A nanobody against a phage protein

The target is a phage protein, or possibly one domain of it: MKIKIEKEMNLPELIQWAWDNPKLSGNKRFYSNDVERNCCVTFDVDSILCNVTGYVSINDKFTVQEEI

The starting nanobody (VHH), numbered sequentially rather than by an antibody scheme: QVQLQESGGGLVQAGGSLRLSCAASGTIFIINIMGWYRQAPGKEREFVATINNDRKTRYADSVKGRFTISRDNAKNTVYLQMNSLKPEDTAVYYCAVLAIILGEEDGLKNYWGQGTQVTVSS

A model of the two together, with the target as the first chain:
């Protein structure tokens, strides 16, 4: 049985998580938890290079789901 | 703000080897991922290899077993050892990095080099 949990991550942690979880990070949009910011990060499933829509700050936080 | 300098391209016979290097410089907080892409004439740019901070690697299927990516974090430099080269490996090879920059607008950005030509003759 798999259980989903949520983790909050800063930008370096999100990039590391995307590298470690390419099937989960590919083709997904990651939005800053700050609702006033209009920014979005996506990752290439193969290379884990990314695209940014809007401006991403090192202080932004992102919520991701993991399965246990 | 980040400059990438590629070197090591050239002309080589099929079956030969080349080693590409790419040094990153500038105002950089963290270089998370370094890698190589290539583009042959008339084709889209394609992924070749990437390496993360922990030196874990990813390769395109077309180069597995022949190409090896490595990095020297002290020099902010990534290498691509290309062995058993084939004419279909002929392309402009681009260094790419994913970096976090402290500064004004963008905290996270992909940076690309100018490219280095690799030509493999049959």
């Amino acid at each position: 049985m798999k259980i989903k949990i949520e983790k909050e991550m800063n930008l370096p942690e999100l990039i590391q998580w995307a590298w470690d979880n390419p099937k989960l990070s590919g083709n997904k949009r990651f939005y800053s938890n700050d609702v006033e910011r209009n920014c979005c990060v996506t990752f290439d499933v193969d290379s884990i290079l990314c695209n940014v829509t809007g401006y991403v700050s090192i202080n932004d936080k992102f919520t991701v789901q993991e399965e246990i | 703000q980040v400059q990438l300098q590629e070197s090591g391209g050239g002309l080589v016979q099929a079956g030969g080897s080349l080693r590409l290097s790419c040094a990153a410089s500038g105002t950089i907080f963290i270089i998370n991922i370094m890698g190589w892409y290539r583009q042959a004439p008339g084709k889209e740019r394609e992924f070749v290899a990437t390496i993360n901070n922990d030196r874990k690697t990813r390769y395109a299927d077309s180069v597995k077993g022949r190409f090896t990516i490595s990095r020297d974090n002290a020099k902010n430099t990534v290498y691509l050892q290309m062995n058993s080269l084939k004419p279909e490996d002929t392309a402009v090879y681009y260094c790419a990095v994913l970096a976090i920059i402290l500064g004004e607008e963008d905290g996270l950005k992909n940076y690309w080099g100018q490219g280095t030509q690799v030509t493999v003759s049959s």

All structures and binding effects described here are inferred by computation, not observed in experiments.

The first step, Ile30Thr+Leu98Phe, is predicted to weaken binding. In the starting design, Ile30 in CDR1 only grazes the target's Pro12, while Leu98 in CDR3 rests against the target's Cys50. The variant has no reliably modelled pose, and this step cannot separate the polar threonine from the bulkier phenylalanine. The starting design remains the incumbent, the best design so far.

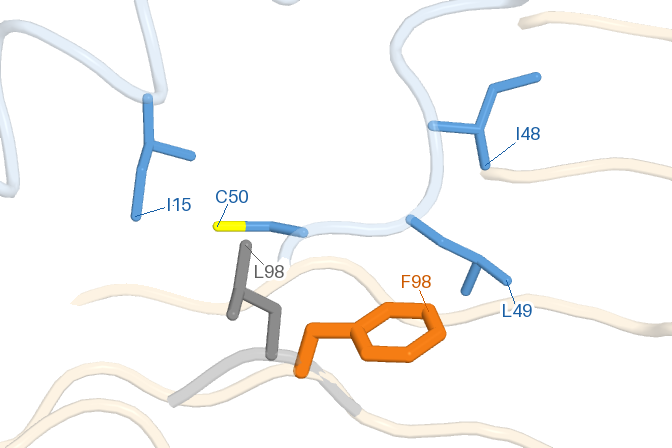
Leu98Phe near target Ile15, Ile48, Leu49 and Cys50, with the old side chain in gray, the new one in orange and target residues in blue. Dashes in these pictures mark polar contacts in a single prediction; the text goes by what most predictions agree on, which may be fewer bonds.

With Arg58Asp+Leu108Trp, predicted affinity falls. Arg58 in CDR2 hydrogen-bonds to the backbone of target Trp19 and lies against Trp19, Pro22 and Ile48. Leu108 in CDR3 sits in a hydrophobic patch formed by target Leu11, Ile15, Cys50 and Val52. Aspartate lacks arginine's reach and donor groups, and tryptophan may be too large for the patch. Either could explain why the model cannot place the variant with confidence, and both are dropped.

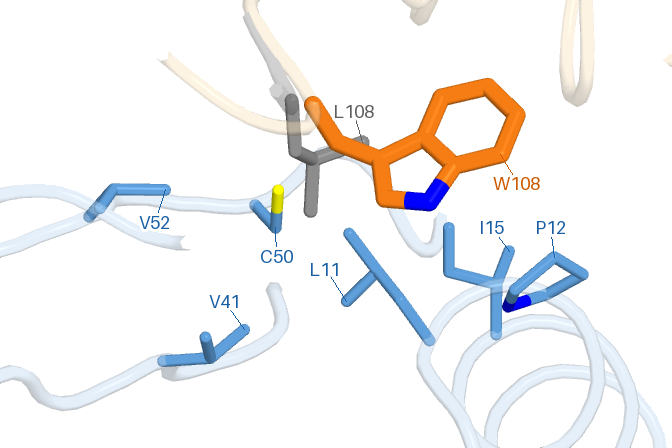
Leu108Trp laid onto the earlier design's pose, among target Leu11, Ile15, Cys50 and Val52.

Asn110Tyr is disfavored by the calculation. The incumbent's Asn110, in CDR3, makes a hydrogen bond to the backbone of target Cys50. A rigid aromatic ring may fit poorly against this target strand, although no dependable pose emerges to show it. Asn110 stays.

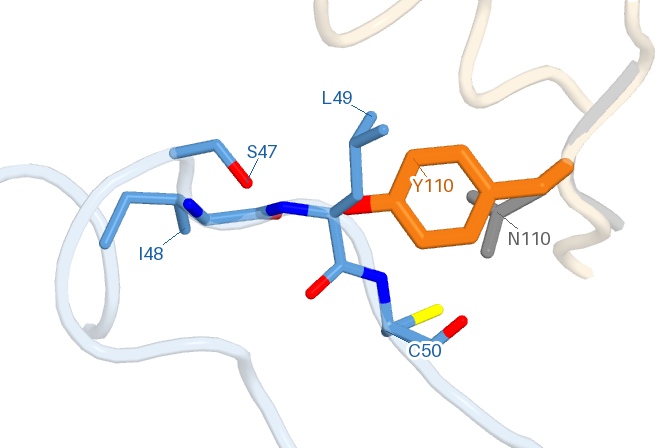
Asn110Tyr laid onto the earlier design's pose, beside target Ser47, Ile48, Leu49 and Cys50.

Ile51Val leaves predicted binding essentially unchanged. This CDR2 position only brushes target Trp19 with either side chain, so removing one carbon probably costs the interface little. The incumbent keeps its isoleucine.

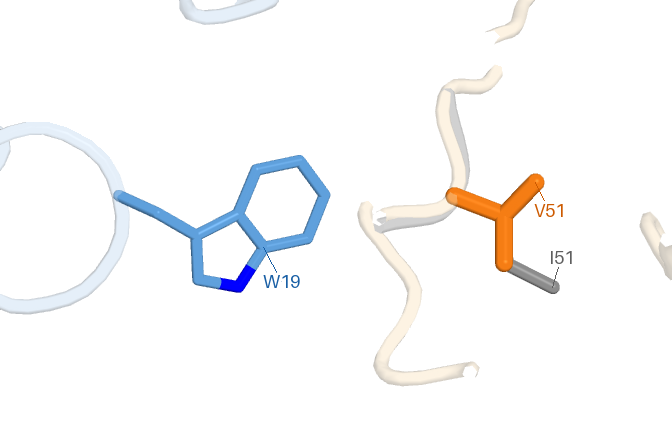
Ile51Val next to target Trp19.

Predicted affinity decreases with Arg58Gly+Leu108Tyr. Glycine removes the side chain that reaches target Trp19, while tyrosine brings a ring and a hydroxyl to the hydrophobic patch around target Leu11 and Ile15. The pose becomes uncertain. The same two binder positions changed together in the second step, so their effects remain entangled, and neither mutation is kept.

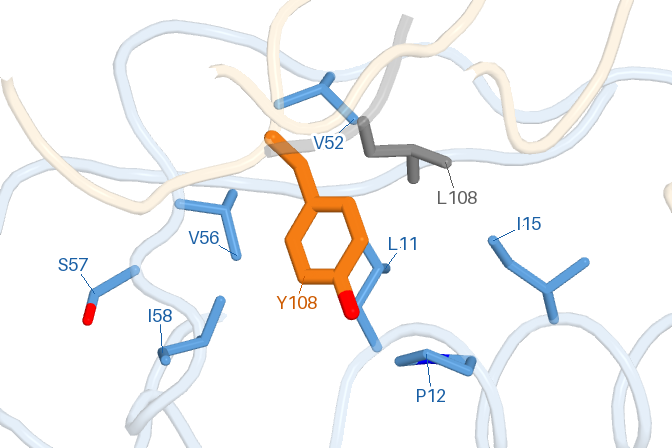
Leu108Tyr with target Leu11, Ile15, Val52 and Val56.

Glu105Asp makes little difference to predicted affinity. Glu105 in CDR3 leans on target Tyr55, which the shorter aspartate hardly reaches. That contact appears to contribute little, and the incumbent stands.

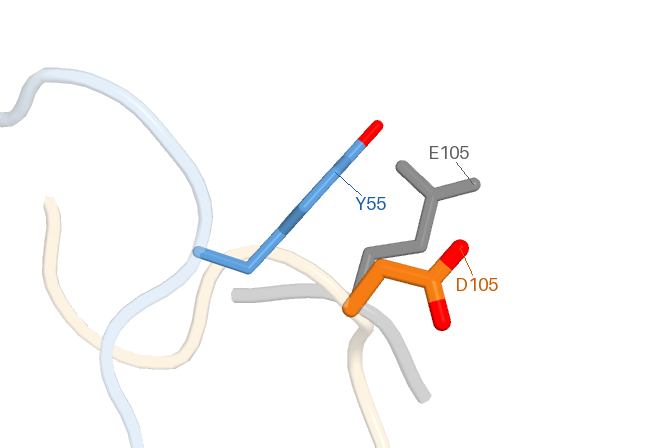
Glu105Asp beside target Tyr55.

Val97Asp is predicted to weaken binding. Val97, at the base of CDR3, has only a marginal contact with target Leu49, so the contacts do not explain the result or the lack of a reliable pose. One possibility is that a charge here disturbs the nanobody's own packing beneath the loop. Valine is retained.

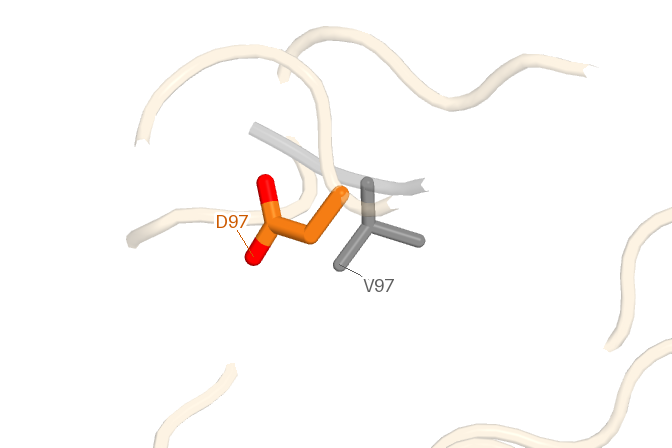
Val97Asp laid onto the earlier design's pose, with no target residue close enough to be drawn.

For Ile100Tyr, predicted binding is reduced. Ile100 in CDR3 nestles against Leu11, Pro12 and Ile15 on a target helix. A compact aliphatic side chain plausibly fits this nonpolar surface better than a long ring with a polar tip. The variant cannot be positioned with any certainty and is set aside.

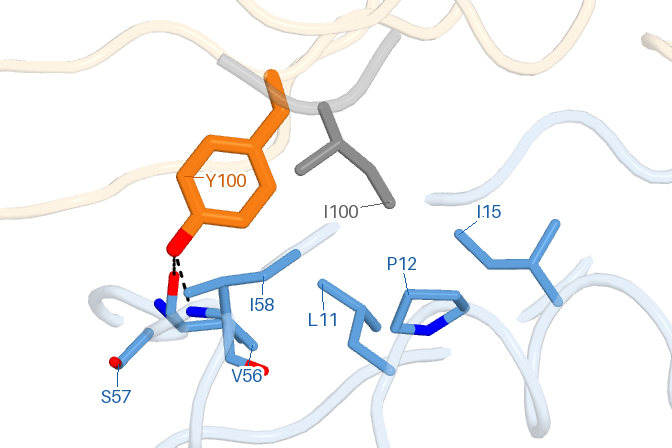
Ile100Tyr near target Leu11, Pro12, Ile15 and Ile58.

Leu98Phe on its own is disfavored by the calculation. As in the first step, the leucine that touches target Cys50 is replaced and no trustworthy pose results. Phenylalanine is thus enough to lower predicted affinity without Ile30Thr. It is still hydrophobic, so size or shape is the likelier problem, and Leu98 stays.

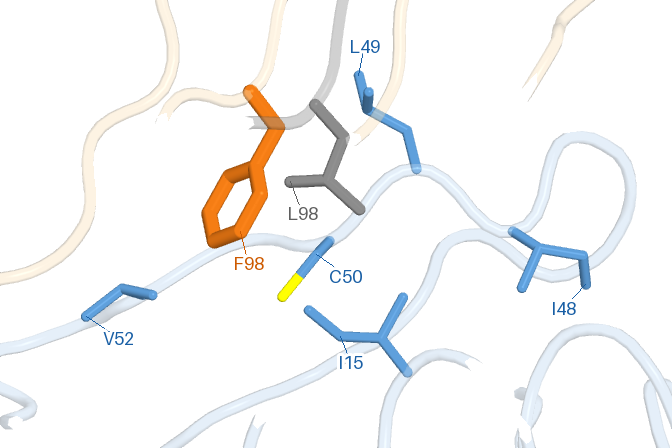
Leu98Phe among target Ile15, Ile48, Leu49, Cys50 and Val52.

Predicted affinity falls with Thr50Lys+Leu108Asp. Thr50 in CDR2 sits against target Trp19 and Ser47, where a long, charged lysine may lack room. Aspartate at binder position 108 would put a carboxylate into the hydrophobic patch, where shedding its water is costly. The model settles on no clear pose, either mutation could be responsible, and the starting design is still the incumbent.

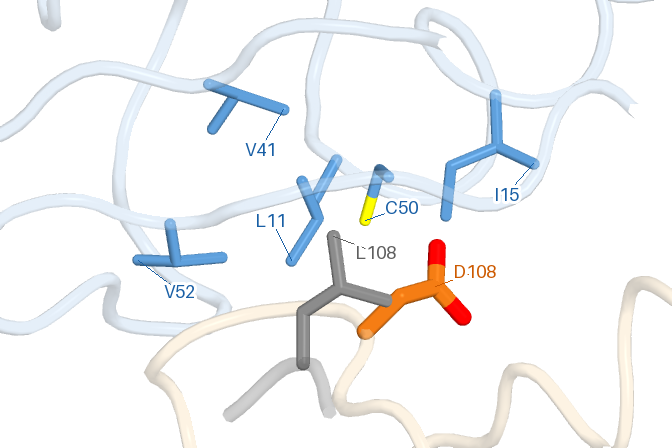
Leu108Asp laid onto the earlier design's pose, facing target Leu11, Ile15, Val41, Cys50 and Val52.

With Thr50Ala+Arg58Lys, predicted affinity rises. Ala50 keeps the contact with target Trp19 and touches target Ile48 in place of Ser47. Lys58 preserves the hydrogen bond to the Trp19 backbone and the packing on Trp19 and Ile48, but gives up target Pro22. In the nanobody framework, Phe47 gains a contact with target Ile48, and Tyr37 loses its hydrogen bond to target Ser47. The slimmer side chains may let Ile48 settle more snugly against the binder, though neither mutation can be credited alone. Both enter the new incumbent.

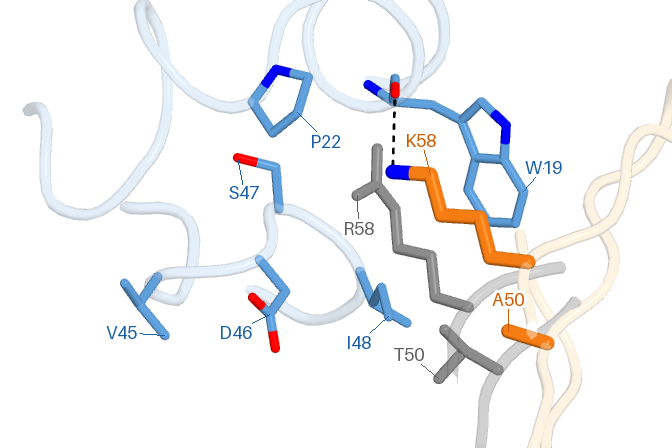
Thr50Ala+Arg58Lys around target Trp19, Pro22, Ser47 and Ile48.

Lys58Arg+Asn110Asp is predicted to weaken binding greatly. The restored arginine still lies against target Trp19 and Ile48 but makes no hydrogen bond to the Trp19 backbone. Asn110 had been packing on target Leu49 and bonding to the Cys50 backbone, whereas Asp110 scarcely reaches either. Aspartate cannot donate a hydrogen bond as asparagine can, which may account for the loss at Cys50. The two mutations are not separated, and the incumbent keeps Lys58 and Asn110.

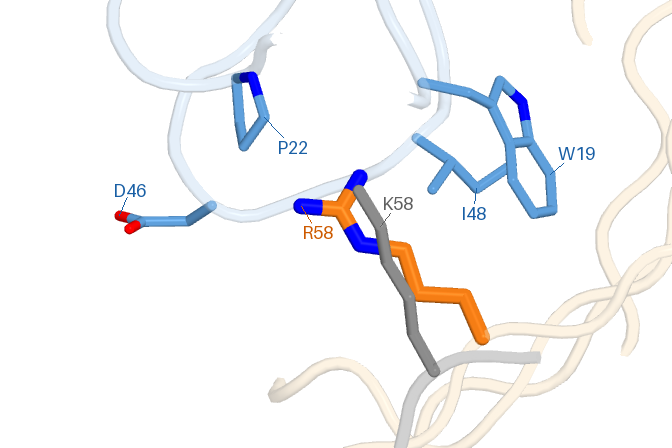
Lys58Arg with target Trp19, Pro22, Asp46 and Ile48.

Predicted affinity drops sharply with Phe29Leu+Ile100Ala, and the binding mode is left unresolved. Phe29 in CDR1 touched target Ile58 in the starting design but has no consistent target contact in the incumbent, while Ile100 still covers target Leu11, Pro12 and Ile15. Stripping that cover down to a methyl group is the more obvious suspect, although Phe29 could matter for the shape of its loop. Neither mutation is carried forward.

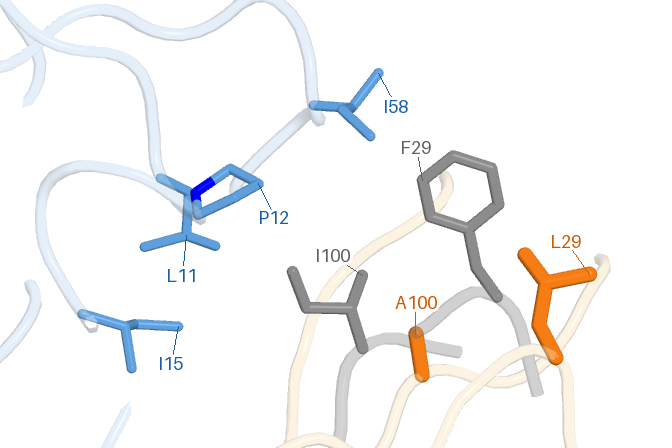
Phe29Leu+Ile100Ala near target Leu11, Pro12, Ile15 and Ile58.

Predicted binding is about the same with Asp54Glu. Both acids at this CDR2 position make only glancing contact with target Gln16, so the extra length finds no evident use. Asp54 remains.

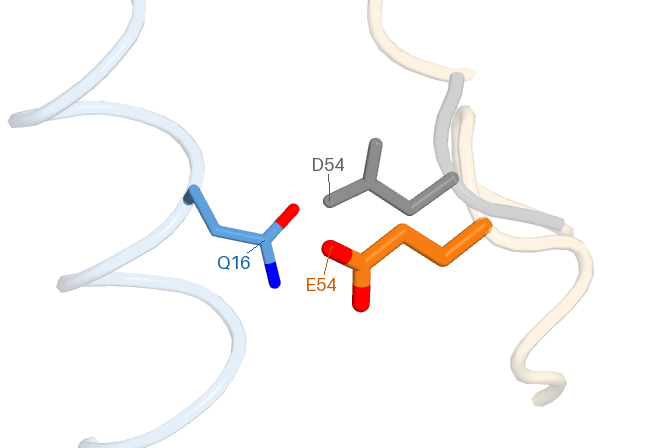
Asp54Glu beside target Gln16.

Asn110Lys is favored by the calculation. Like the asparagine, the lysine packs on target Leu49, but in this model it hydrogen-bonds to target Asn51 instead of the Cys50 backbone. The binder's Leu108 also loses its contact with Cys50. A flexible chain ending in a donor seems to suit this site, since it can lie along the leucine and still reach a polar partner, which tyrosine and aspartate are less equipped to do. Lys110 joins the incumbent.

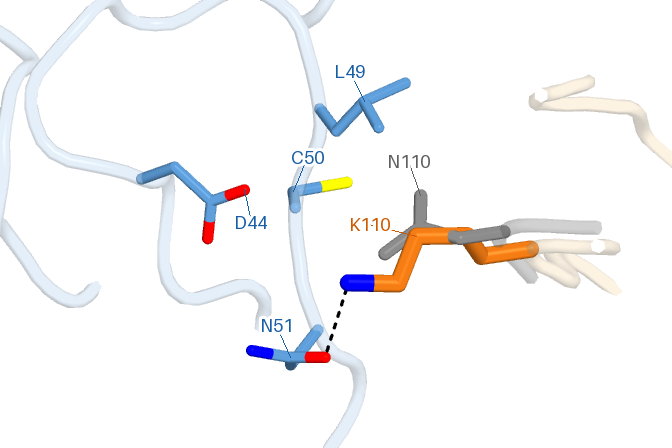
Asn110Lys with target Asp44, Leu49, Cys50 and Asn51.

With Leu108Ile, predicted affinity decreases. The incumbent's Leu108 contacts target Leu11, Ile15, Val41 and Val52 and forms a backbone-to-backbone hydrogen bond with target Val56. Isoleucine keeps only Leu11 and Ile15. The bond to Val56 passes to the binder's Gly107, and Ile100 loses touch with target Leu11. New contacts, a hydrogen bond from binder Tyr37 to target Asp46 and packing of binder Leu98 on target Leu49, do not compensate. The two side chains are isomers, so shape is the likely cause: isoleucine branches closer to the backbone and appears to reach less deeply into the patch. Leucine is kept.

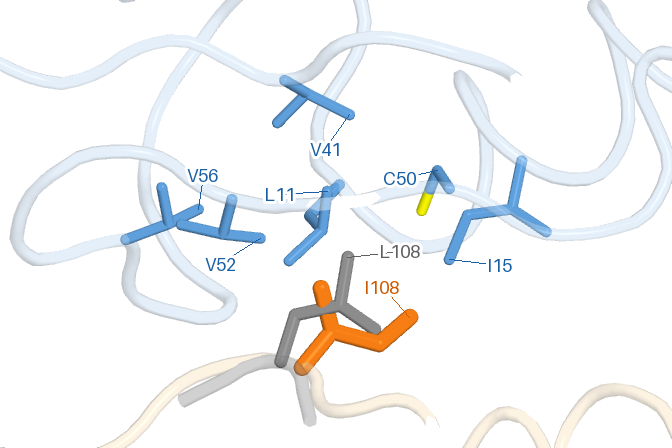
Leu108Ile among target Leu11, Ile15, Val41, Val52 and Val56.

Leu98Pro brings a large fall in predicted affinity. In the incumbent, Leu98 lies against target Ile15 and Cys50. Proline has less reach, lacks a backbone NH and restricts the chain near the start of CDR3, so it may disrupt both packing and loop shape. No credible pose is found, and the incumbent holds.

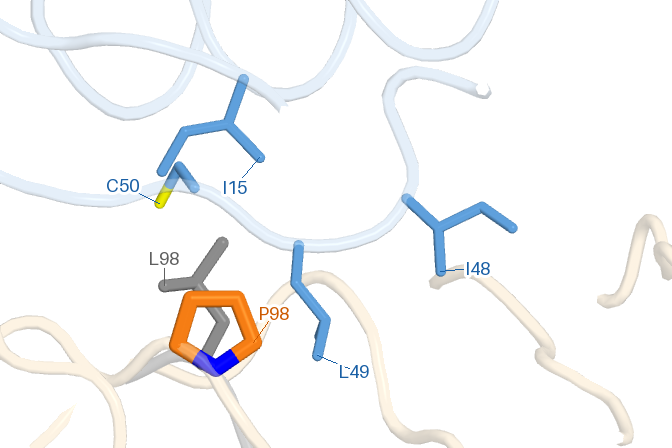
Leu98Pro near target Ile15, Ile48, Leu49 and Cys50.

Asp106Gly is predicted to strengthen binding. This CDR3 residue hydrogen-bonds through its backbone to target Tyr55 both before and after the mutation, so the contacts do not explain the gain. Glycine may let the loop adopt its bound shape more easily, or it may help by removing an unneeded charge. The variant becomes the incumbent.

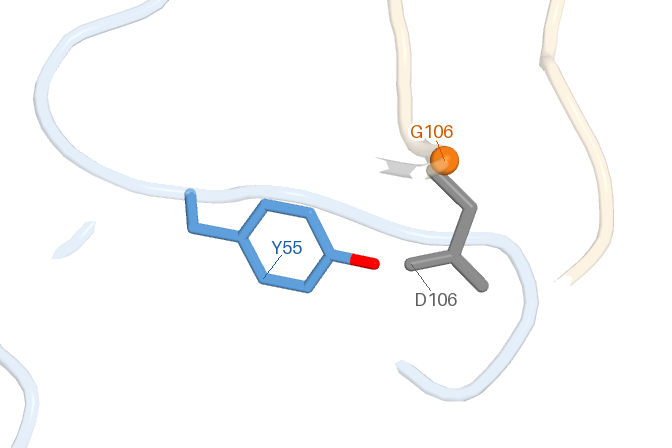
Asp106Gly beside target Tyr55.

The best design overall carries Thr50Ala+Arg58Lys+Asp106Gly+Asn110Lys. Its predicted affinity is far higher than that of the starting design, and its interface is modelled with confidence.

Its sequence: QVQLQESGGGLVQAGGSLRLSCAASGTIFIINIMGWYRQAPGKEREFVAAINNDRKTKYADSVKGRFTISRDNAKNTVYLQMNSLKPEDTAVYYCAVLAIILGEEGGLKKYWGQGTQVTVSS

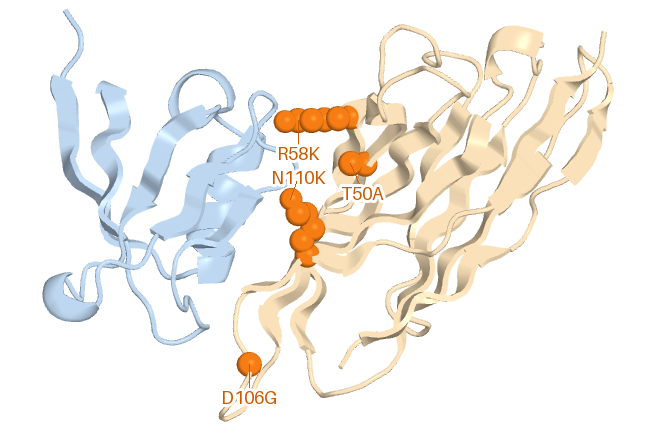
The whole final complex, with the target in pale blue, the binder in pale orange and the side chains that differ from the start as orange spheres.

The predictions favor a binder that covers two neighboring nonpolar areas of this target with closely fitting side chains. In the area around target Leu11, Pro12, Ile15, Val41, Cys50 and Val52, they favor medium-sized aliphatic residues in CDR3: leucine at 98, isoleucine at 100 and leucine at 108. In the area around target Trp19 and Ile48, they favor a small alanine at binder position 50 paired with a lysine at 58 that bonds to the Trp19 backbone. The binder's Ile33, Phe47, Asn52 and Lys56 complete this area in the final model, with Asn52 bonding to target Gln16 and Lys56 forming a salt bridge with target Asp20, though none of these four was varied.

Along the target strand, the calculation prefers a long, flexible donor at binder position 110. In the final model, that lysine lies on target Leu49 and bonds to both Asn51 and the Cys50 backbone. Glycine is preferred over aspartate at binder position 106, where the backbone makes the contact. Conservative swaps at binder positions 51, 54 and 105 have little predicted effect.

The predictions argue against aromatic rings at binder positions 98, 100 and 110, proline at 98, aspartate at 97 and even isoleucine at 108. Also disfavored, though only tested in pairs, are tryptophan, tyrosine or aspartate at 108, alanine at 100, lysine at 50, glycine or aspartate at 58 and aspartate at 110.